The target was the specificity (S) subunit of a restriction endonuclease from Enterococcus, and the sequence used may be only one domain of it. In type I restriction-modification systems, this subunit recognises the DNA sequence.

Target sequence: MFEEGKLKKKDLQESIIYKGDDNSYYEKSGDKQIHIDVPFDIPEHWKWVKLNYICHYIQRGKSPKYVEKSEIPIISQKCIQWSGFDLSPARFLDPKYFSSYDNIRLVRHNDLLWCSTGKGTVGRIGIFTDDDRGIYSNIVADSHVTVIRQFDEINSNFTLEYLSSPEIQMNMDDLTTGSTKQQELSLSTVTNILLPICGRSEQDKIISKITQFERYIYQIQIIV

The site was formed mainly by helical residues. Phe158, Glu161, Tyr162, Glu167 and Met170 lay on one side, and a long stretch from Glu202 to Gln221 supplied Ile206, Lys209, Ile210, Phe213, Tyr216 and Ile220. Loop residues Phe40, Pro43, Trp46, Ile223 and Val224 completed it. The surface was therefore largely greasy and aromatic, with charged lysines and glutamates among the hydrophobic groups.

The binder was a 64-residue minibinder that met this site with a loop (Pro15 to Phe17) and two helices, here called helix 2 and helix 3.

Starting design: MKELKKLIEKLSKNPEFLFVVRKIKGYIREYLDDLDDEEKEIKYDAIFEAVKKFLKDDGLLDDD

Structures and binding effects alike were computed; nothing was measured in the laboratory. Each step below was made on the running best, the strongest predicted design up to that point, and was compared with it.

## Step 1: Tyr31Thr and Ala46Met

With both mutations in place, predicted binding was far weaker, and the starting design remained the running best. Tyr31, on helix 2, had touched the target's Ile220 and Gln221 only lightly, and Thr31 lost even that. Ala46, on helix 3, had grazed Ile220; Met46 lay against Ile220 and Val224. Elsewhere, Pro15 lost Trp46, Phe19 lost Ile207 and Val20 lost Phe213. The bulkier Met46 may have disturbed the fit, but the pair cannot be separated.

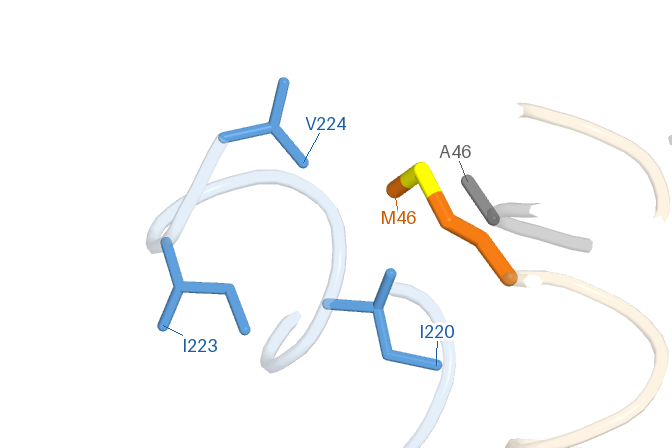
Ala46Met on the binder, with the old side chain in gray, the new one in orange, and target residues Ile220, Ile223 and Val224 in blue. The close-ups each come from a single predicted structure, whose polar contacts are dashed; the text counts only contacts that most of the models share.

## Step 2: Phe19Leu

This single mutation made predicted binding far weaker and was not kept. Phe19, near the start of helix 2, had been buried among the target's Phe158, Glu161, Tyr162, Ile206, Ile207 and Ile210. The model with Leu19 gave no reliable placement, so its new contacts cannot be described. A likely reason is that leucine, smaller and not aromatic, filled this pocket less well.

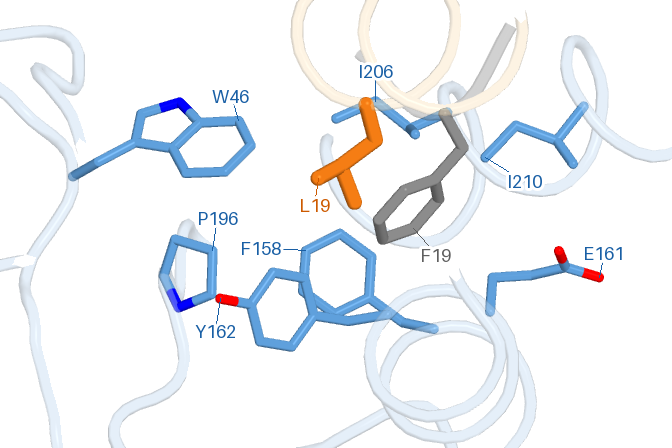
Phe19Leu on the binder, near target residues Phe158, Glu161, Tyr162, Ile206 and Ile210.

## Step 3: Val20Gln and Phe54Lys

The double mutant was discarded, its predicted binding far weaker than that of the running best. Val20, on helix 2, had rested on the target's Lys209, Ile210 and Phe213, while Phe54, on helix 3, had covered Gln212, Phe213 and Tyr216. Both replacements were polar, and no trustworthy pose came out. Removing two greasy side chains from around Phe213 probably cost hydrophobic contact, though the share of each mutation is unknown.

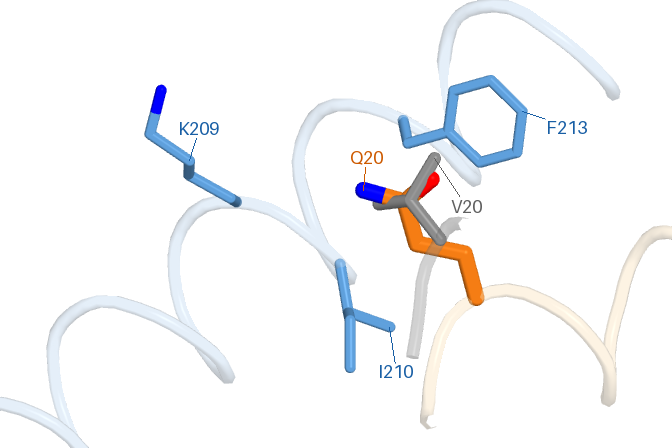
Val20Gln on the binder, with target residues Lys209, Ile210 and Phe213.

## Step 4: Pro15Gln and Lys23Pro

Again predicted binding was far weaker, and the running best stood. Pro15, in the loop, had lain against the target's Pro43 and Trp46. Lys23, in helix 2, had paired its positive charge with Glu214 while its chain covered Ile210 and Phe213. The interface could not be modelled with confidence after the change. Proline is a poor fit within a helix, which may have mattered here, but the loss of Pro15 was tested at the same time.

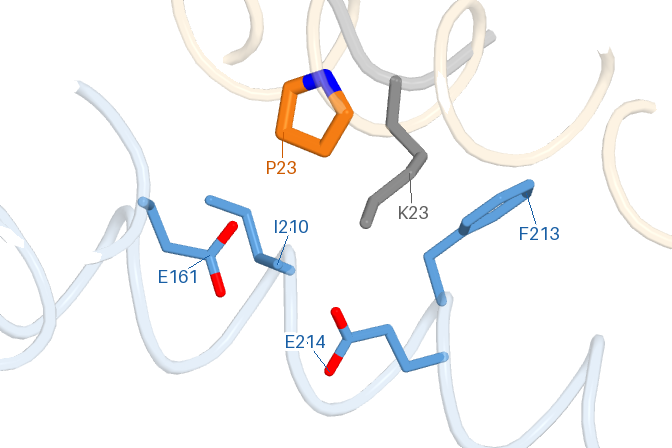
Lys23Pro on the binder, with target residues Glu161, Ile210, Phe213 and Glu214.

## Step 5: Arg22Met

Predicted binding was stronger with this one mutation, and Met22 was carried forward in a new running best. Arg22, on helix 2, had formed a salt bridge with the target's Glu167. Met22 gave that up and settled against Phe40 and Tyr162 instead. Methionine is uncharged and flexible, so contact with two aromatic rings may have been worth more here than the exposed charge pair.

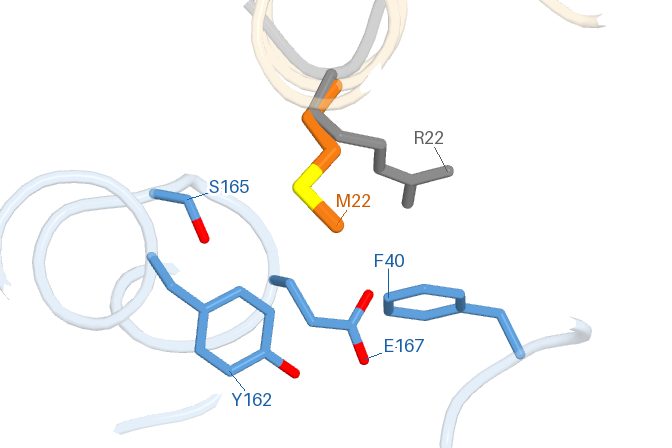
Arg22Met on the binder, with target residues Phe40, Tyr162, Ser165 and Glu167.

## Step 6: Glu30Phe and Val51Phe

Together these mutations left predicted binding about the same, so the running best was retained. Glu30, on helix 2, had only brushed the target's Met170, whereas Phe30 made fuller contact with it. On helix 3, residue 51 touched Phe213 both as valine and as phenylalanine. Lys23 also gained contact with Glu214. The contacts do not explain why this added bulk brought no benefit.

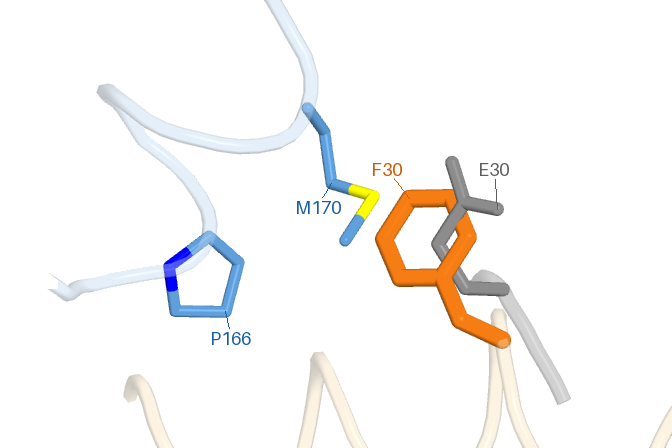
Glu30Phe on the binder, with target residues Pro166 and Met170.

## Step 7: Phe19Val and Tyr27Gln

This pair was rejected, with predicted binding far weaker. Phe19 had occupied the same pocket as before, between Phe158, Glu161 and Tyr162 on one side and Ile206, Ile207 and Ile210 on the other. Tyr27, further along helix 2, had covered the target's Ile217 and hydrogen-bonded to Gln221. No dependable pose was obtained for the variant. Valine is smaller than phenylalanine and lacks its ring, a plausible source of loss, but Tyr27Gln may have contributed as well.

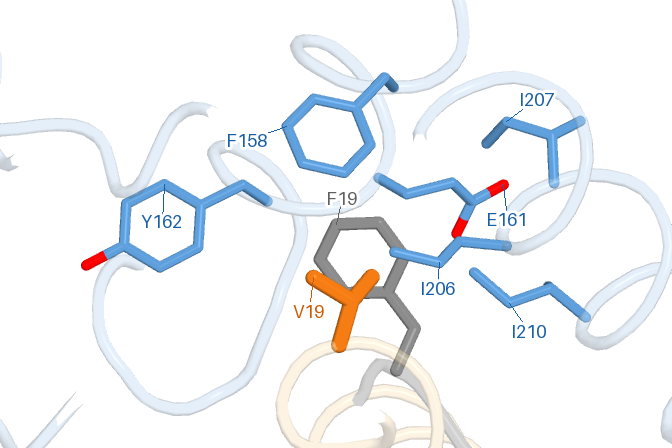
Phe19Val on the binder, with target residues Phe158, Glu161, Tyr162, Ile206, Ile207 and Ile210.

## Step 8: Phe17Leu

Predicted binding was weaker with Leu17, and the mutation was dropped. Phe17, in the loop before helix 2, had lain along the target's Lys209; Leu17 made no lasting contact, and the binder shifted on the surface. Pro15 and Leu18 both left Trp46, for the target's Ile42 and Pro196 respectively, while Phe19 moved onto Trp46 and Glu16 lost Lys205. The smaller, non-aromatic side chain perhaps anchored the loop less firmly.

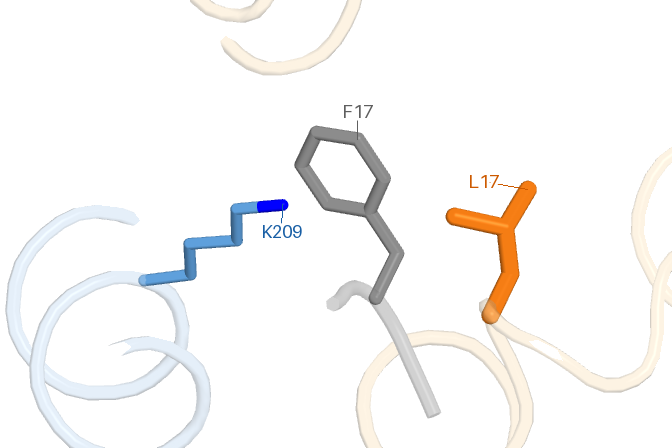
Phe17Leu on the binder, with target residue Lys209.

## Step 9: Glu16Leu and Asp58Gln

Here predicted binding was stronger, and both mutations entered the running best. Glu16, in the loop, had contacted the target's Lys205; Leu16 sat only lightly near Glu202, Lys205, Ile206 and Lys209. At the other end of the interface, on helix 3, Asp58 had held a salt bridge to Lys209. Gln58 replaced it with hydrogen bonds to Lys209 and Gln212. Those polar contacts may have made up for the lost charge pair, but the gain belongs to the two mutations jointly.

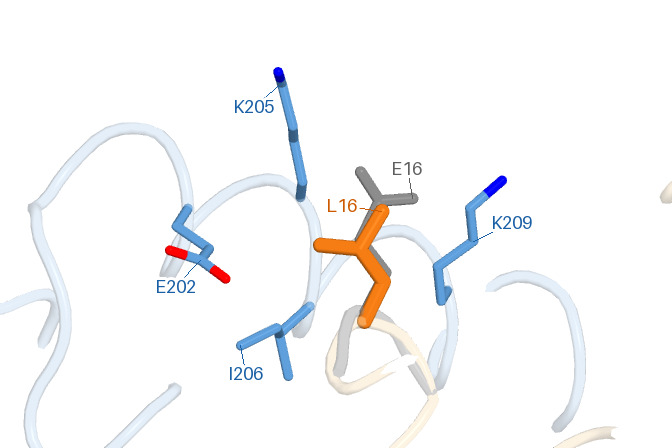
Glu16Leu on the binder, with target residues Glu202, Lys205, Ile206 and Lys209.

## Step 10: Leu16Met and Leu18Gln

The running best did not change, because this pair gave weaker predicted binding. Met16 reached the target's Lys205, Ile206 and Lys209 more fully than Leu16 had. Leu18, at the start of helix 2, had touched Phe40 and Trp46, and Gln18 kept only Phe40. Putting a polar side chain beside these aromatic residues may have outweighed the extra contact from Met16, though neither mutation was tested alone.

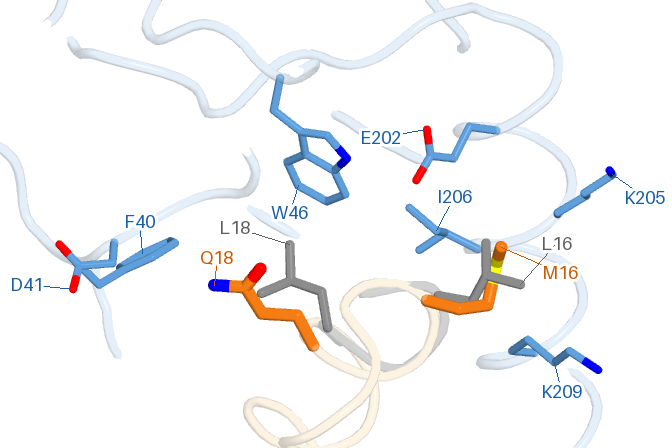
Leu16Met and Leu18Gln on the binder, with target residues Phe40, Asp41, Trp46, Glu202, Lys205, Ile206 and Lys209.

## Step 11: Leu18Ile and Tyr31Ala

With these two mutations predicted binding was stronger, and both were kept in the new running best. Ile18 held on to the target's Phe40 and Trp46 and added Ile206. Ala31 gave up the slight touch that Tyr31 had made on Ile220. Arg29 gained a side-chain hydrogen bond to the backbone of Met170, and the binder's Glu39 and Ile42 reached Val224 and Ile223. Some contacts went too: Val20 left Lys209, Lys43 left Val224 and Val51 left Phe213. The extra hydrophobic contact of Ile18 is one possible reason, but the two mutations were not separated.

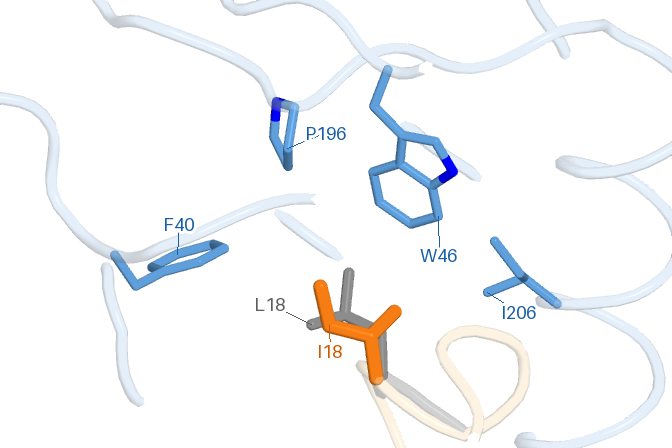
Leu18Ile on the binder, with target residues Phe40, Trp46, Pro196 and Ile206.

## Step 12: Lys43Arg and Lys56Ile

Predicted binding was essentially unchanged, and the running best stayed as it was. The side chain of Lys43, on helix 3, had hydrogen-bonded to the backbone of the target's Ile220 and Ile223; Arg43 only skimmed Val224. Residue 56 had no steady contact before or after. Glu39 lost Val224, while Val51 regained Phe213 and Gln58 packed against Lys209. These regained contacts may have offset the lost hydrogen bonds.

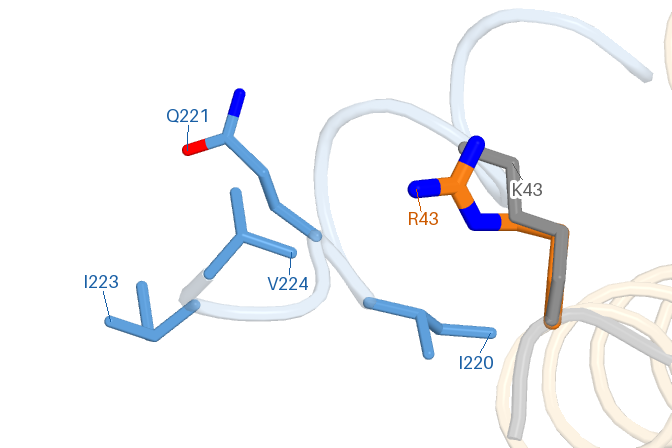
Lys43Arg on the binder, with target residues Ile220, Gln221, Ile223 and Val224.

## Step 13: Phe19Leu and Glu30Met

This combination made predicted binding weaker and was set aside. Leu19 could now be placed, and it kept Glu161, Tyr162, Ile206 and Ile210 but lost Phe158 and Ile207. Met30 touched Met170 as faintly as Glu30 had. Arg29 lost its hydrogen bond to Met170, and Lys43 lost the one to Ile220. The reduced reach of leucine fits the result, although Glu30Met was present too.

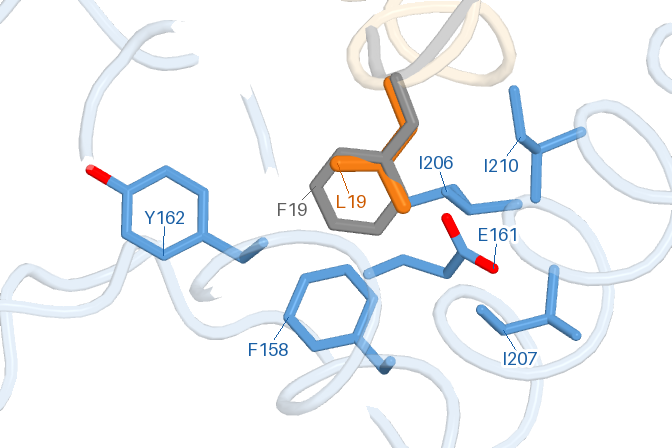
Phe19Leu on the binder, with target residues Phe158, Glu161, Tyr162, Ile206, Ile207 and Ile210.

## Step 14: Val51Thr and Lys53Gln

Predicted binding came out about level with the running best, which was retained. Both positions lay on helix 3. Thr51 brushed the target's Phe213 just as Val51 had, and Gln53 still covered Tyr216 as Lys53 had. Lys23 gained Ile217, while Asp57 lost some packing on Tyr216. With the direct contacts so alike, a similar result is unsurprising.

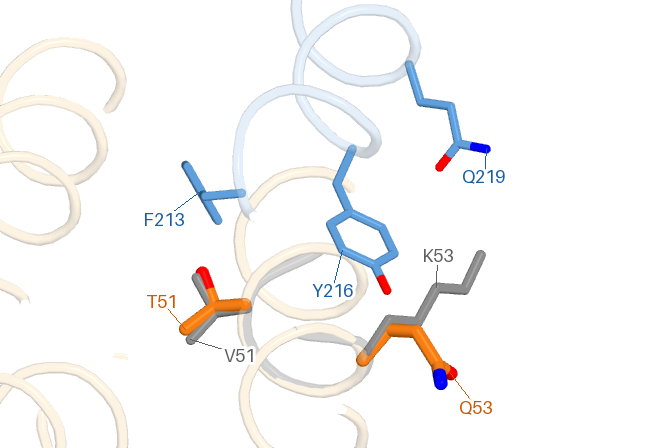
Val51Thr and Lys53Gln on the binder, with target residues Phe213, Tyr216 and Gln219.

## Step 15: Phe19Ile and Lys23Phe

The pair gave far weaker predicted binding and was not adopted. Phe19 had still filled its pocket of Phe158, Glu161, Tyr162 and the three isoleucines, and Lys23 had covered Ile210 and Phe213. The variant yielded no pose that could be relied on. Isoleucine, like the other aliphatic residues tried at position 19, is smaller than phenylalanine and has no ring, which may explain part of the loss; the effect of Phe23 is not isolated.

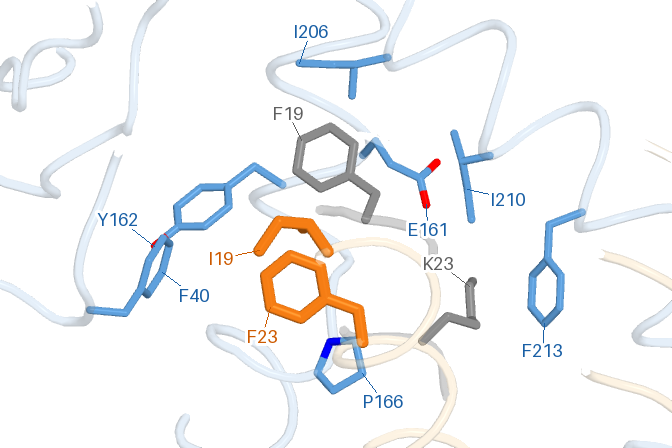
Phe19Ile and Lys23Phe on the binder, with the variant laid onto the earlier design's pose beside target residues Phe40, Glu161, Tyr162, Pro166, Ile206, Ile210 and Phe213.

## The final design

The overall best was the design reached at step 11. It carried Glu16Leu, Leu18Ile, Arg22Met, Tyr31Ala and Asp58Gln, and its predicted binding was far stronger than that of the starting design.

Final design: MKELKKLIEKLSKNPLFIFVVMKIKGYIREALDDLDDEEKEIKYDAIFEAVKKFLKDQGLLDDD

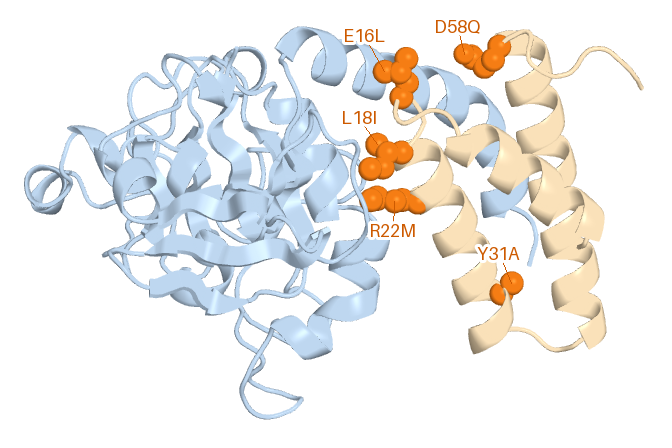
The whole final complex, with the target in pale blue, the binder in pale orange, and the side chains that differ from the start as orange spheres.

## What this target wants from a binder

The predictions favor a large aromatic side chain at position 19, set among Phe158, Tyr162 and the isoleucines at 206, 207 and 210. Leucine alone was costly there, and leucine, valine and isoleucine also fared badly in combination. Phenylalanine is likewise favored at position 17, beside Lys209, where leucine alone was weaker.

Next to Phe40, an uncharged, flexible side chain suits position 22: methionine was better than arginine even though a salt bridge was lost. Position 18 appears to want a greasy residue against Phe40 and Trp46, since isoleucine appeared in a stronger pair and glutamine in a weaker one.

Around Phe213 and Tyr216, the predictions support keeping Val20 and Phe54 hydrophobic, although their polar replacements were tested only together. Lys23 and Tyr27 are best left alone for now, as every change there came with another mutation and a large loss. Near Lys209, Gln58 is a reasonable polar partner, but its benefit was not separated from that of Leu16.

Positions 43, 51 and 53 looked tolerant in the pairs tried, and extra bulk at position 30 brought no gain. The main things to avoid are shrinking the aromatic anchors, placing polar groups against the greasy surface, and assuming that a salt bridge or an added contact must improve binding.